The chemical problem at this site is that it is broad, built mostly from loops, and crowded with charged and polar side chains, with nonpolar patches scattered among them. A binder has to cover those patches while making up for the water it strips from the polar groups. The target is a tyrosine-protein phosphatase, possibly just one domain of it, and the binder is a 64-residue miniprotein. Nothing here has been tested at the bench, so all structures and all changes in binding are a model's predictions.

Target sequence: MIDIHCHILPGIDDGARSMEDSLAMAELAVAEGITHILATPHHKNGKFENNKKDIVNLVQKLQKELDDHKINLTVYPGQEVRLYGELIEDINKDSILFTDEGNTYLLIEFPTMSIPHYTEPLFFQLMQAQIIPVIVHPERNQAIIEEPEILKNLIEKGALAQVTASSYVGVFGKEIAKLSSQLIEANLVHVLASDAHNTRGRAFHMEEAFEKMAIEFGQGKVDQFKENAKNIINGDLFSPPNPSEIKKKKKFFGLF

Starting binder: MVRLTKETLDAAEARIARVEDPKARKSMQIKLRFLRWVLKDSGGENLGSAEVDLEEVLEAVDRQ

Here is the predicted structure of the unmutated complex.
Amino acid sequence: MIDIHCHILPGIDDGARSMEDSLAMAELAVAEGITHILATPHHKNGKFENNKKDIVNLVQKLQKELDDHKINLTVYPGQEVRLYGELIEDINKDSILFTDEGNTYLLIEFPTMSIPHYTEPLFFQLMQAQIIPVIVHPERNQAIIEEPEILKNLIEKGALAQVTASSYVGVFGKEIAKLSSQLIEANLVHVLASDAHNTRGRAFHMEEAFEKMAIEFGQGKVDQFKENAKNIINGDLFSPPNPSEIKKKKKFFGLF
Amino acid sequence: MVRLTKETLDAAEARIARVEDPKARKSMQIKLRFLRWVLKDSGGENLGSAEVDLEEVLEAVDRQ
Repeated sequence: MIDIHCHILPGIDDGARSMEDSLAMAELAVAEGITHILATPHHKNGKFENNKKDIVNLVQKLQKELDDHKINLTVYPGQEVRLYGELIEDINKDSILFTDEGNTYLLIEFPTMSIPHYTEPLFFQLMQAQIIPVIVHPERNQAIIEEPEILKNLIEKGALAQVTASSYVGVFGKEIAKLSSQLIEANLVHVLASDAHNTRGRAFHMEEAFEKMAIEFGQGKVDQFKENAKNIINGDLFSPPNPSEIKKKKKFFGLF
Repeated sequence: MVRLTKETLDAAEARIARVEDPKARKSMQIKLRFLRWVLKDSGGENLGSAEVDLEEVLEAVDRQ
């Protein structure tokens, strides 16, 4: 398995606190059958600013420790970028890390309660530059939870999205898990990733999530999501399935 | 920056309960449940991103 979203770098954000934590996380990842991790520390989220050079250097240090400890895991440098107005300018300065060496896919986080009004124009500029935004954990954005059509509109305009394994298996509650299933069904998310921060509740859950996906949607869906992760980390283009409508059905008492 | 503690979450919950729009109130309650879970899972340490999220929730409450 390839995990494109993981906070495994030591001491750089709210994930692994030390090299010891990073190595413990790596051992759990390998035990789940993860072979490749994109390390994606927070960038520009209001608390953390992690520049490209520091991330690359720290990935090299982590990879050396993994090799020295005989942990069979390959780690790549990446970023989880909180969307901000100057993003295109910083991309042009070569200061932003993509998922791939070809600068094709970019992991984008929204603010937790909203979608910035400039999102669509900025995404259009990215795509004009042949950069594909990958919206991370849309199932945990409250604007999308309230109105999933916001996500559908962005996907119809060429964005991709990543659903979190912990969200899908119910670690964060039944409402987020149900939305995760609906987004998978509607082709509004295209790749599964851990967003792992520790070895406890925010661990990987990738194997469990793919087992659930095989039961709920069949092995073909699992194979598609795994191939999409491979394409994204390699910078290879692919054609996602057409999105369908989300029907956010709740039980009604017949009073509305 | 607001700290993420049981006390600040309890205060936020009380403010959210007074939000009149039931859709906005439910949305804020879902996020607050997630932040409580993060506080418990972390053991109260290494909460920087969750504290940003709590500040954003409180700003959304203020706009109500």

The binder meets the target with its second and third helices and the loop between them. Each variant adds a mutation to the current lead, initially the starting design, and is compared with that lead.

Ser49Thr leaves predicted binding essentially unchanged. The binder's Ser49, in helix 3, hydrogen bonds to the target's Asp14, His42 and Asn45. Threonine also carries a hydroxyl and keeps these bonds, though the close packing against His42 drops out. The added methyl seems to be tolerated without offering anything, and serine stays.

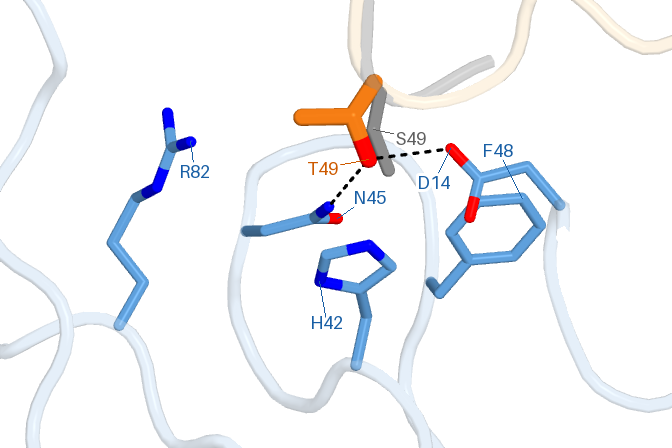
Ser49Thr near the target's Asp14, His42 and Asn45, with the old side chain in gray, the new one in orange and target residues in blue. Here and below, any dashes link polar atoms that lie close in one sampled model; the description keeps to bonds found in a majority of the models.

Lys31Tyr ranks far lower. From helix 2, Lys31 hydrogen bonds to the target's Thr112 and the backbone of Arg140, and lies against Thr112, Met113 and Gln142. Tyrosine retains only the packing with Thr112, while the binder's Asp53 and Glu56 switch from packing against that threonine to hydrogen bonding with it. A rigid ring probably cannot follow the path by which a flexible lysine delivers its amine to both partners.

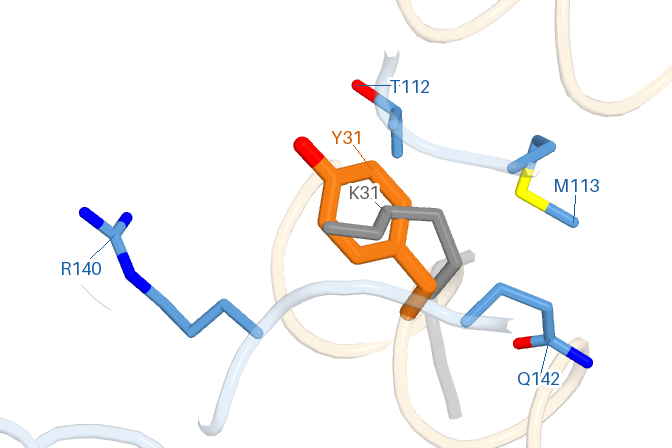
Lys31Tyr with the target's Thr112, Met113, Arg140 and Gln142.

With Met1Arg, computed binding goes down sharply. The binder's N-terminal methionine only grazes the target's Gly46, yet with arginine there the model cannot place the binder reliably. Such a faint contact does not explain so large an effect.

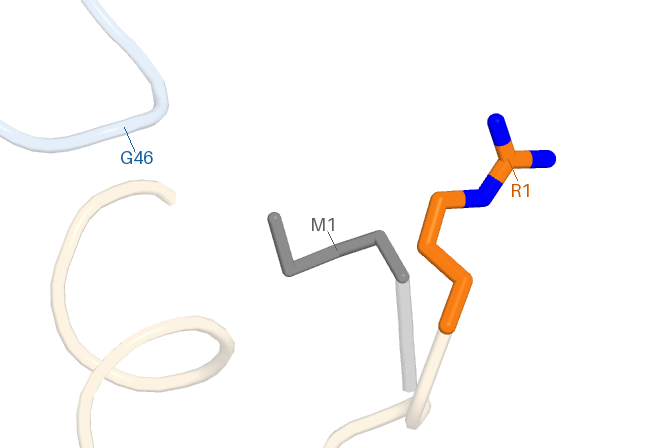
Met1Arg beside the target's Gly46.

Met28His is expected to hurt. Met28, in helix 2, makes marginal contact with the target's Met113, and histidine rests against that residue more fully. A polar ring may be a poorer neighbor for a nonpolar side chain, but the contacts give no clear cause. Adding contact does not guarantee a better design.

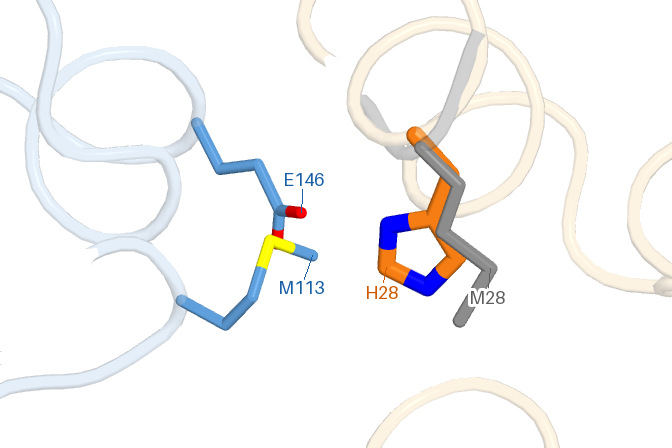
Met28His with the target's Met113 and Glu146.

Predicted binding is reduced by Asp41Asn. Near the end of helix 2, Asp41 hydrogen bonds to the target's Asn198 and the backbone of Gly201, and its own backbone bonds to Arg200. Asparagine still sits against Gly201 but loses all of these bonds. The two side chains are nearly the same shape, so the network likely depends on the carboxylate, whose oxygens can both accept hydrogen bonds.

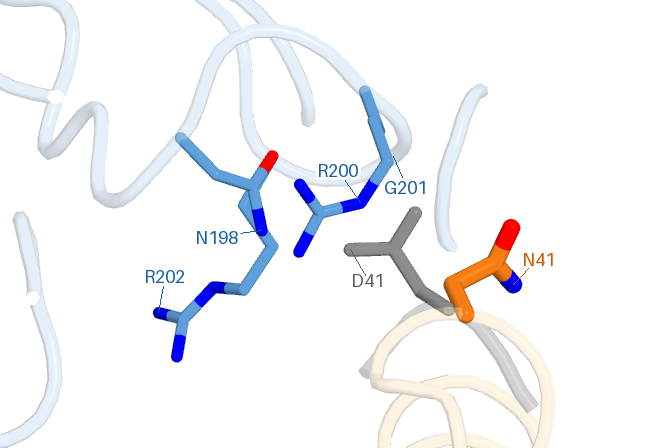
Asp41Asn among the target's Asn198, Arg200, Gly201 and Arg202.

Ser42Asp ranks about level with the current lead. Ser42, at the end of helix 2, hardly reaches the target's Arg200. Aspartate forms a salt bridge and a backbone hydrogen bond with the target's Arg17, and the binder's Asp41 gains a salt bridge to Arg200. The charges match, but the cost of taking them out of water may cancel the gain. The mutation is not kept.

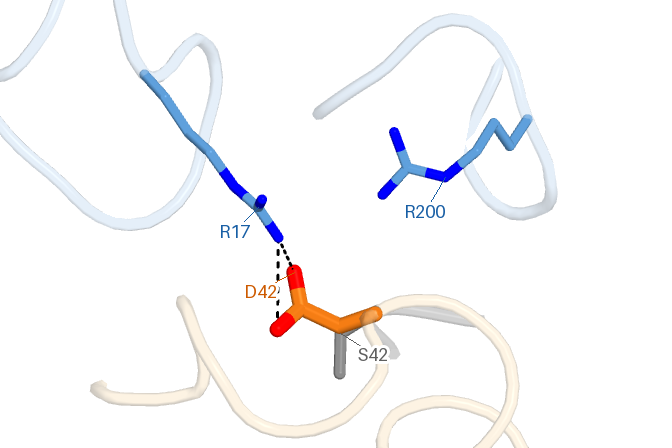
Ser42Asp with the target's Arg17 and Arg200.

Asp53Ile sends computed binding steeply down. Asp53, in helix 3, forms a salt bridge with the target's Arg82 and nestles against Thr112. The isoleucine variant has no dependable docked position, so its contacts cannot be read. Removing a negative partner for Arg82 is a plausible cause, although this mutation changes shape as well as charge.

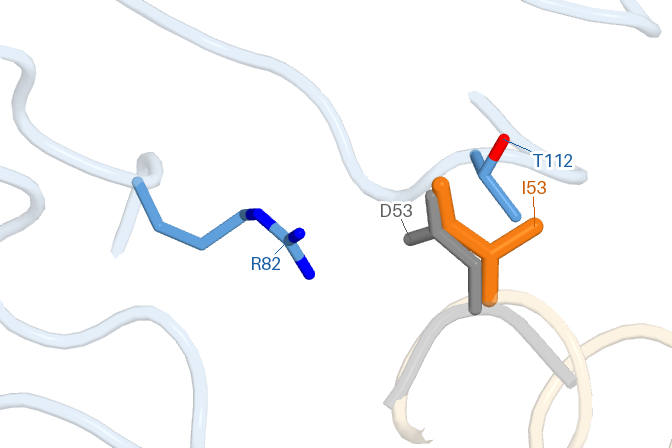
Asp53Ile, overlaid on the earlier design's pose, with the target's Arg82 and Thr112.

Val52Ile makes no appreciable difference to predicted binding. Both side chains lie against the target's Gly46 and Lys47 from helix 3. This loop surface apparently has room for the extra carbon but nothing new for it to grip, so valine stays.

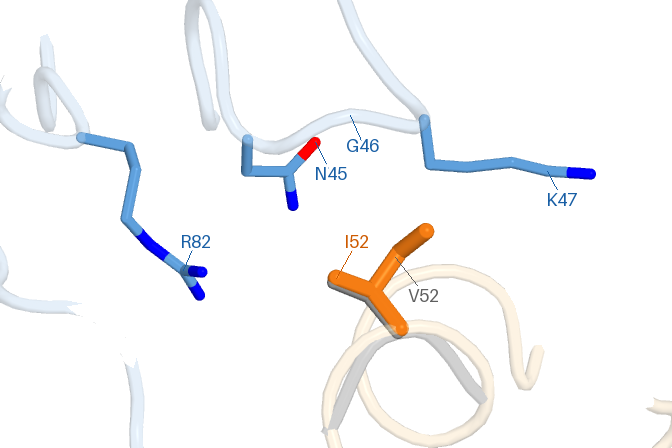
Val52Ile near the target's Asn45, Gly46, Lys47 and Arg82.

Ile30Leu is expected to hurt badly. Ile30, in helix 2, fits against the target's Glu175 and Ile176, and with leucine the modelled binding mode becomes uncertain. The residues are isomers of similar hydrophobicity, which points to shape: isoleucine branches next to the backbone, leucine one carbon farther out. Without a trustworthy complex, that remains an inference.

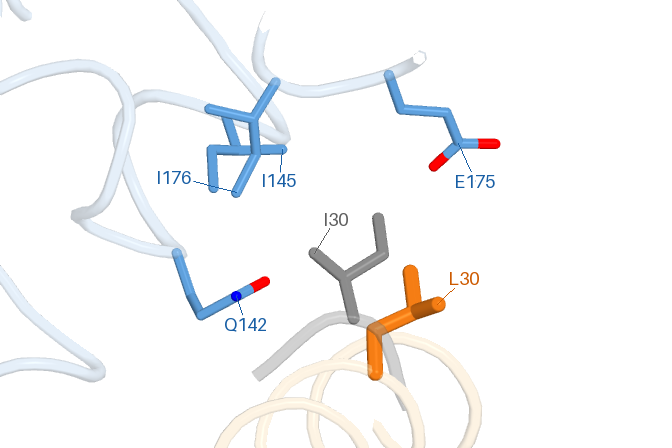
Ile30Leu with the target's Gln142, Ile145, Glu175 and Ile176.

Glu56Leu ranks higher and becomes the current lead. In helix 3, Glu56 forms a salt bridge with the target's Arg82, hydrogen bonds to the backbone of Thr112, and lies against Pro111 and Thr112. Leucine keeps only the packing with Thr112. Elsewhere, the binder's Ser27 settles against the target's Gln142 as Lys31 loses that contact, and the binder's Ala60 eases away from the target's Met113. The lost bonds would not suggest an improvement. Perhaps a nonpolar side chain is cheaper to bury here, particularly with Asp53 already available to pair with Arg82.

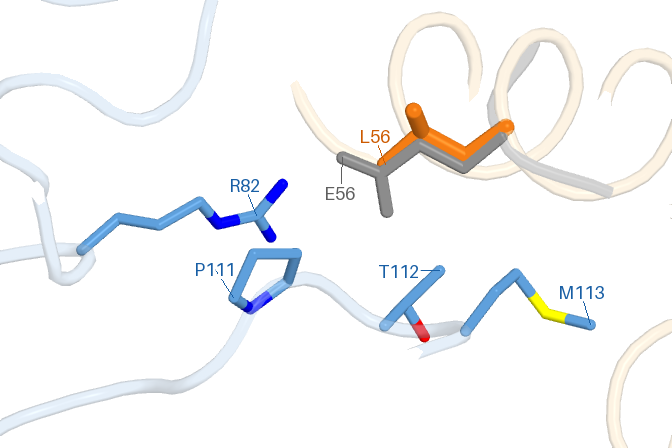
Glu56Leu with the target's Arg82, Pro111, Thr112 and Met113.

With Asp53Asn, predicted binding is greatly reduced. As with isoleucine, the model finds no convincing placement for the binder. Asparagine preserves the size and much of the polarity of aspartate but cannot form its salt bridge with the target's Arg82. Together, the two substitutions suggest that the negative charge is what matters.

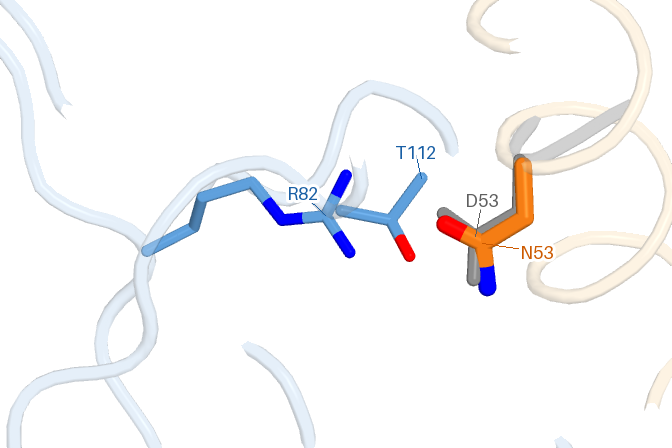
Asp53Asn, superimposed on the earlier design's pose, with the target's Arg82 and Thr112.

Computed binding goes up with Ala24Arg, which joins Glu56Leu in the current lead. Ala24, early in helix 2, only skims the target's Gln142 and Glu146. Arginine is long enough to form a salt bridge with Glu146, and the binder's Met28 also closes up against the target's Met113. The gain probably comes from giving a nearby acid a partner, using a position that was doing little.

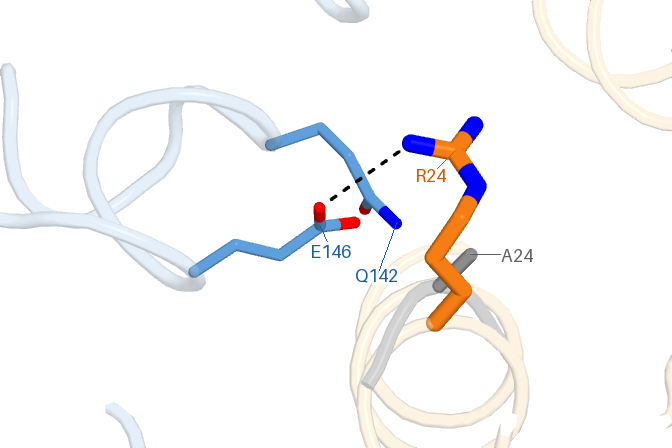
Ala24Arg with the target's Gln142 and Glu146.

Ala60Ile ranks lower. Ala60, late in helix 3, faces the target's Met113, a contact that comes and goes between models. Isoleucine touches the same methionine and finds no other partner. The contacts leave the drop unexplained, though a bulky β-branched residue may crowd this spot or suit the helix less well than alanine.

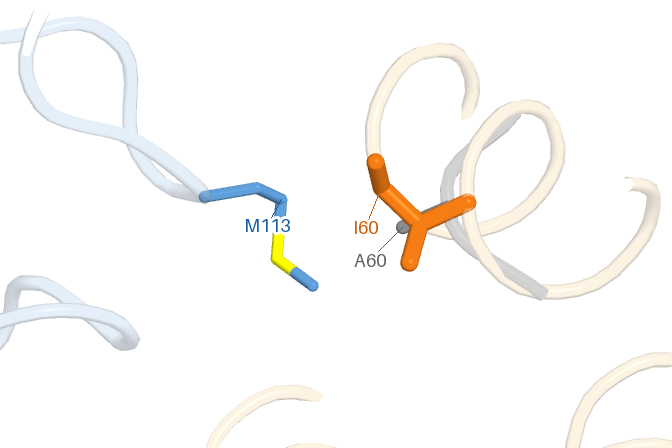
Ala60Ile beside the target's Met113.

Arg24Gln brings a large fall in computed binding. The salt bridge to the target's Glu146 gives way to a glancing contact, and the binder's Met28 loses its packing with the target's Met113. Glutamine is polar and fairly long, but neutral. Since both it and alanine fare worse than arginine, reach combined with positive charge looks like the useful property.

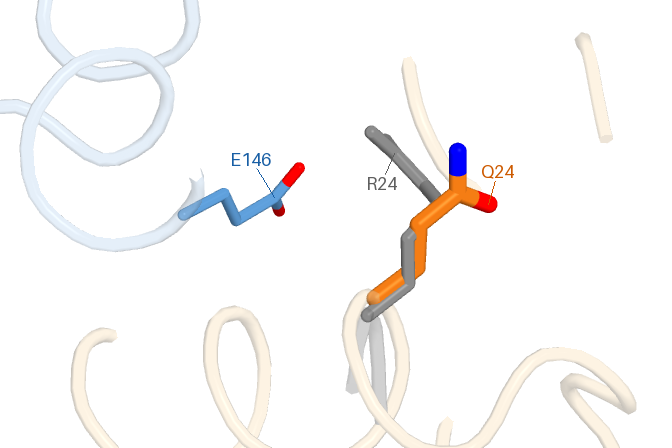
Arg24Gln beside the target's Glu146.

Predicted binding is improved by Phe34Tyr, and the current lead takes it up. In the middle of helix 2, Phe34 rests against the target's Arg140 and Phe172. Tyrosine preserves that packing and adds hydrogen bonds to the target's Arg140 and Arg202. The only chemical difference is a hydroxyl, which seems to reach polar partners without disturbing the fit of the ring.

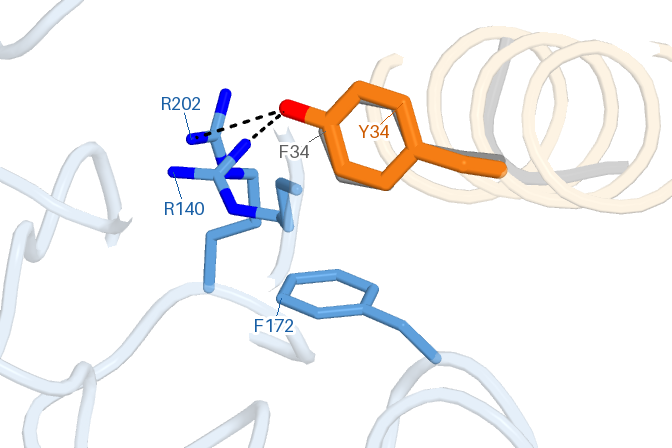
Phe34Tyr with the target's Arg140, Phe172 and Arg202.

For Ala50Ile, the ranking is far lower. Neither residue makes lasting contact with the target from this position in helix 3. The neighboring Ser49 loses its packing with the target's His42, while the binder's distant Lys23 gains a salt bridge to the target's Glu147. These shifts hardly account for the size of the drop. The larger side chain may disturb the binder's own fold or the seating of its helix.

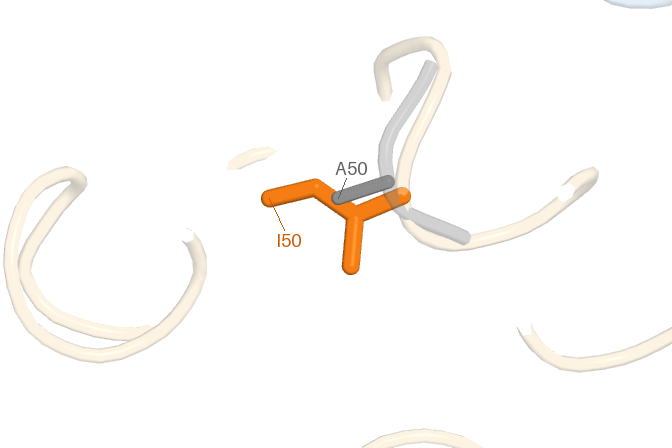
Ala50Ile, with no target residue close enough to be drawn.

The best design overall is Ala24Arg/Phe34Tyr/Glu56Leu. It ranks far higher than the starting design, and its interface is predicted with confidence.

Final binder: MVRLTKETLDAAEARIARVEDPKRRKSMQIKLRYLRWVLKDSGGENLGSAEVDLELVLEAVDRQ

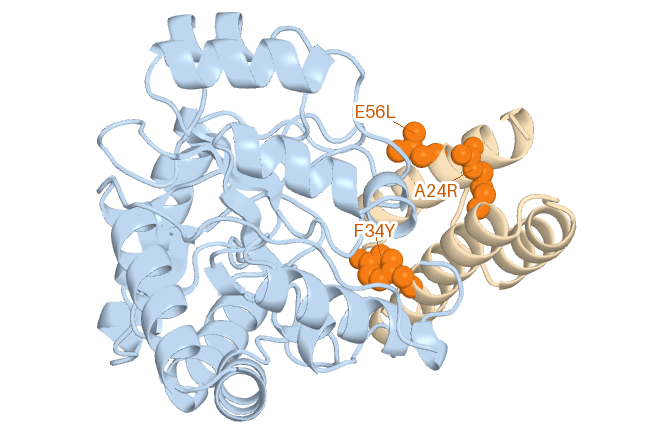
The whole final complex, with the target in pale blue, the binder in pale orange and the side chains that differ from the start as orange spheres.

On helix 2, the predictions favor a long, positive side chain at 24 for the target's Glu146, isoleucine at 30 against Ile176 and its neighbors, and lysine at 31 for Thr112 and the Arg140 backbone. They also favor tyrosine at 34, with its ring on the target's Phe172 and hydrogen bonds to Arg140 and Arg202, and a carboxylate at 41 for Asn198 and Gly201. The binder's Trp37 covers the target's Val171 and Phe172, its Lys26 and Arg33 pair with Glu175, and its Glu45 and Asn46 engage the loop from Asp14 to Arg17, but the need for these residues is untested.

On helix 3, the predictions favor aspartate at 53 for the target's Arg82 and leucine over glutamate at 56 against Thr112. Position 49 accepts either small hydroxyl residue, and 52 takes valine or isoleucine. The changes they argue against are neutralizing the binder's Arg24, Asp41 or Asp53, reshaping Ile30, putting the tested rings at 28 or 31, enlarging Ala50 or Ala60 to isoleucine, and placing arginine at the N-terminus. An extra salt bridge is no sure gain on this surface, so each charge is best judged by the particular partner it meets.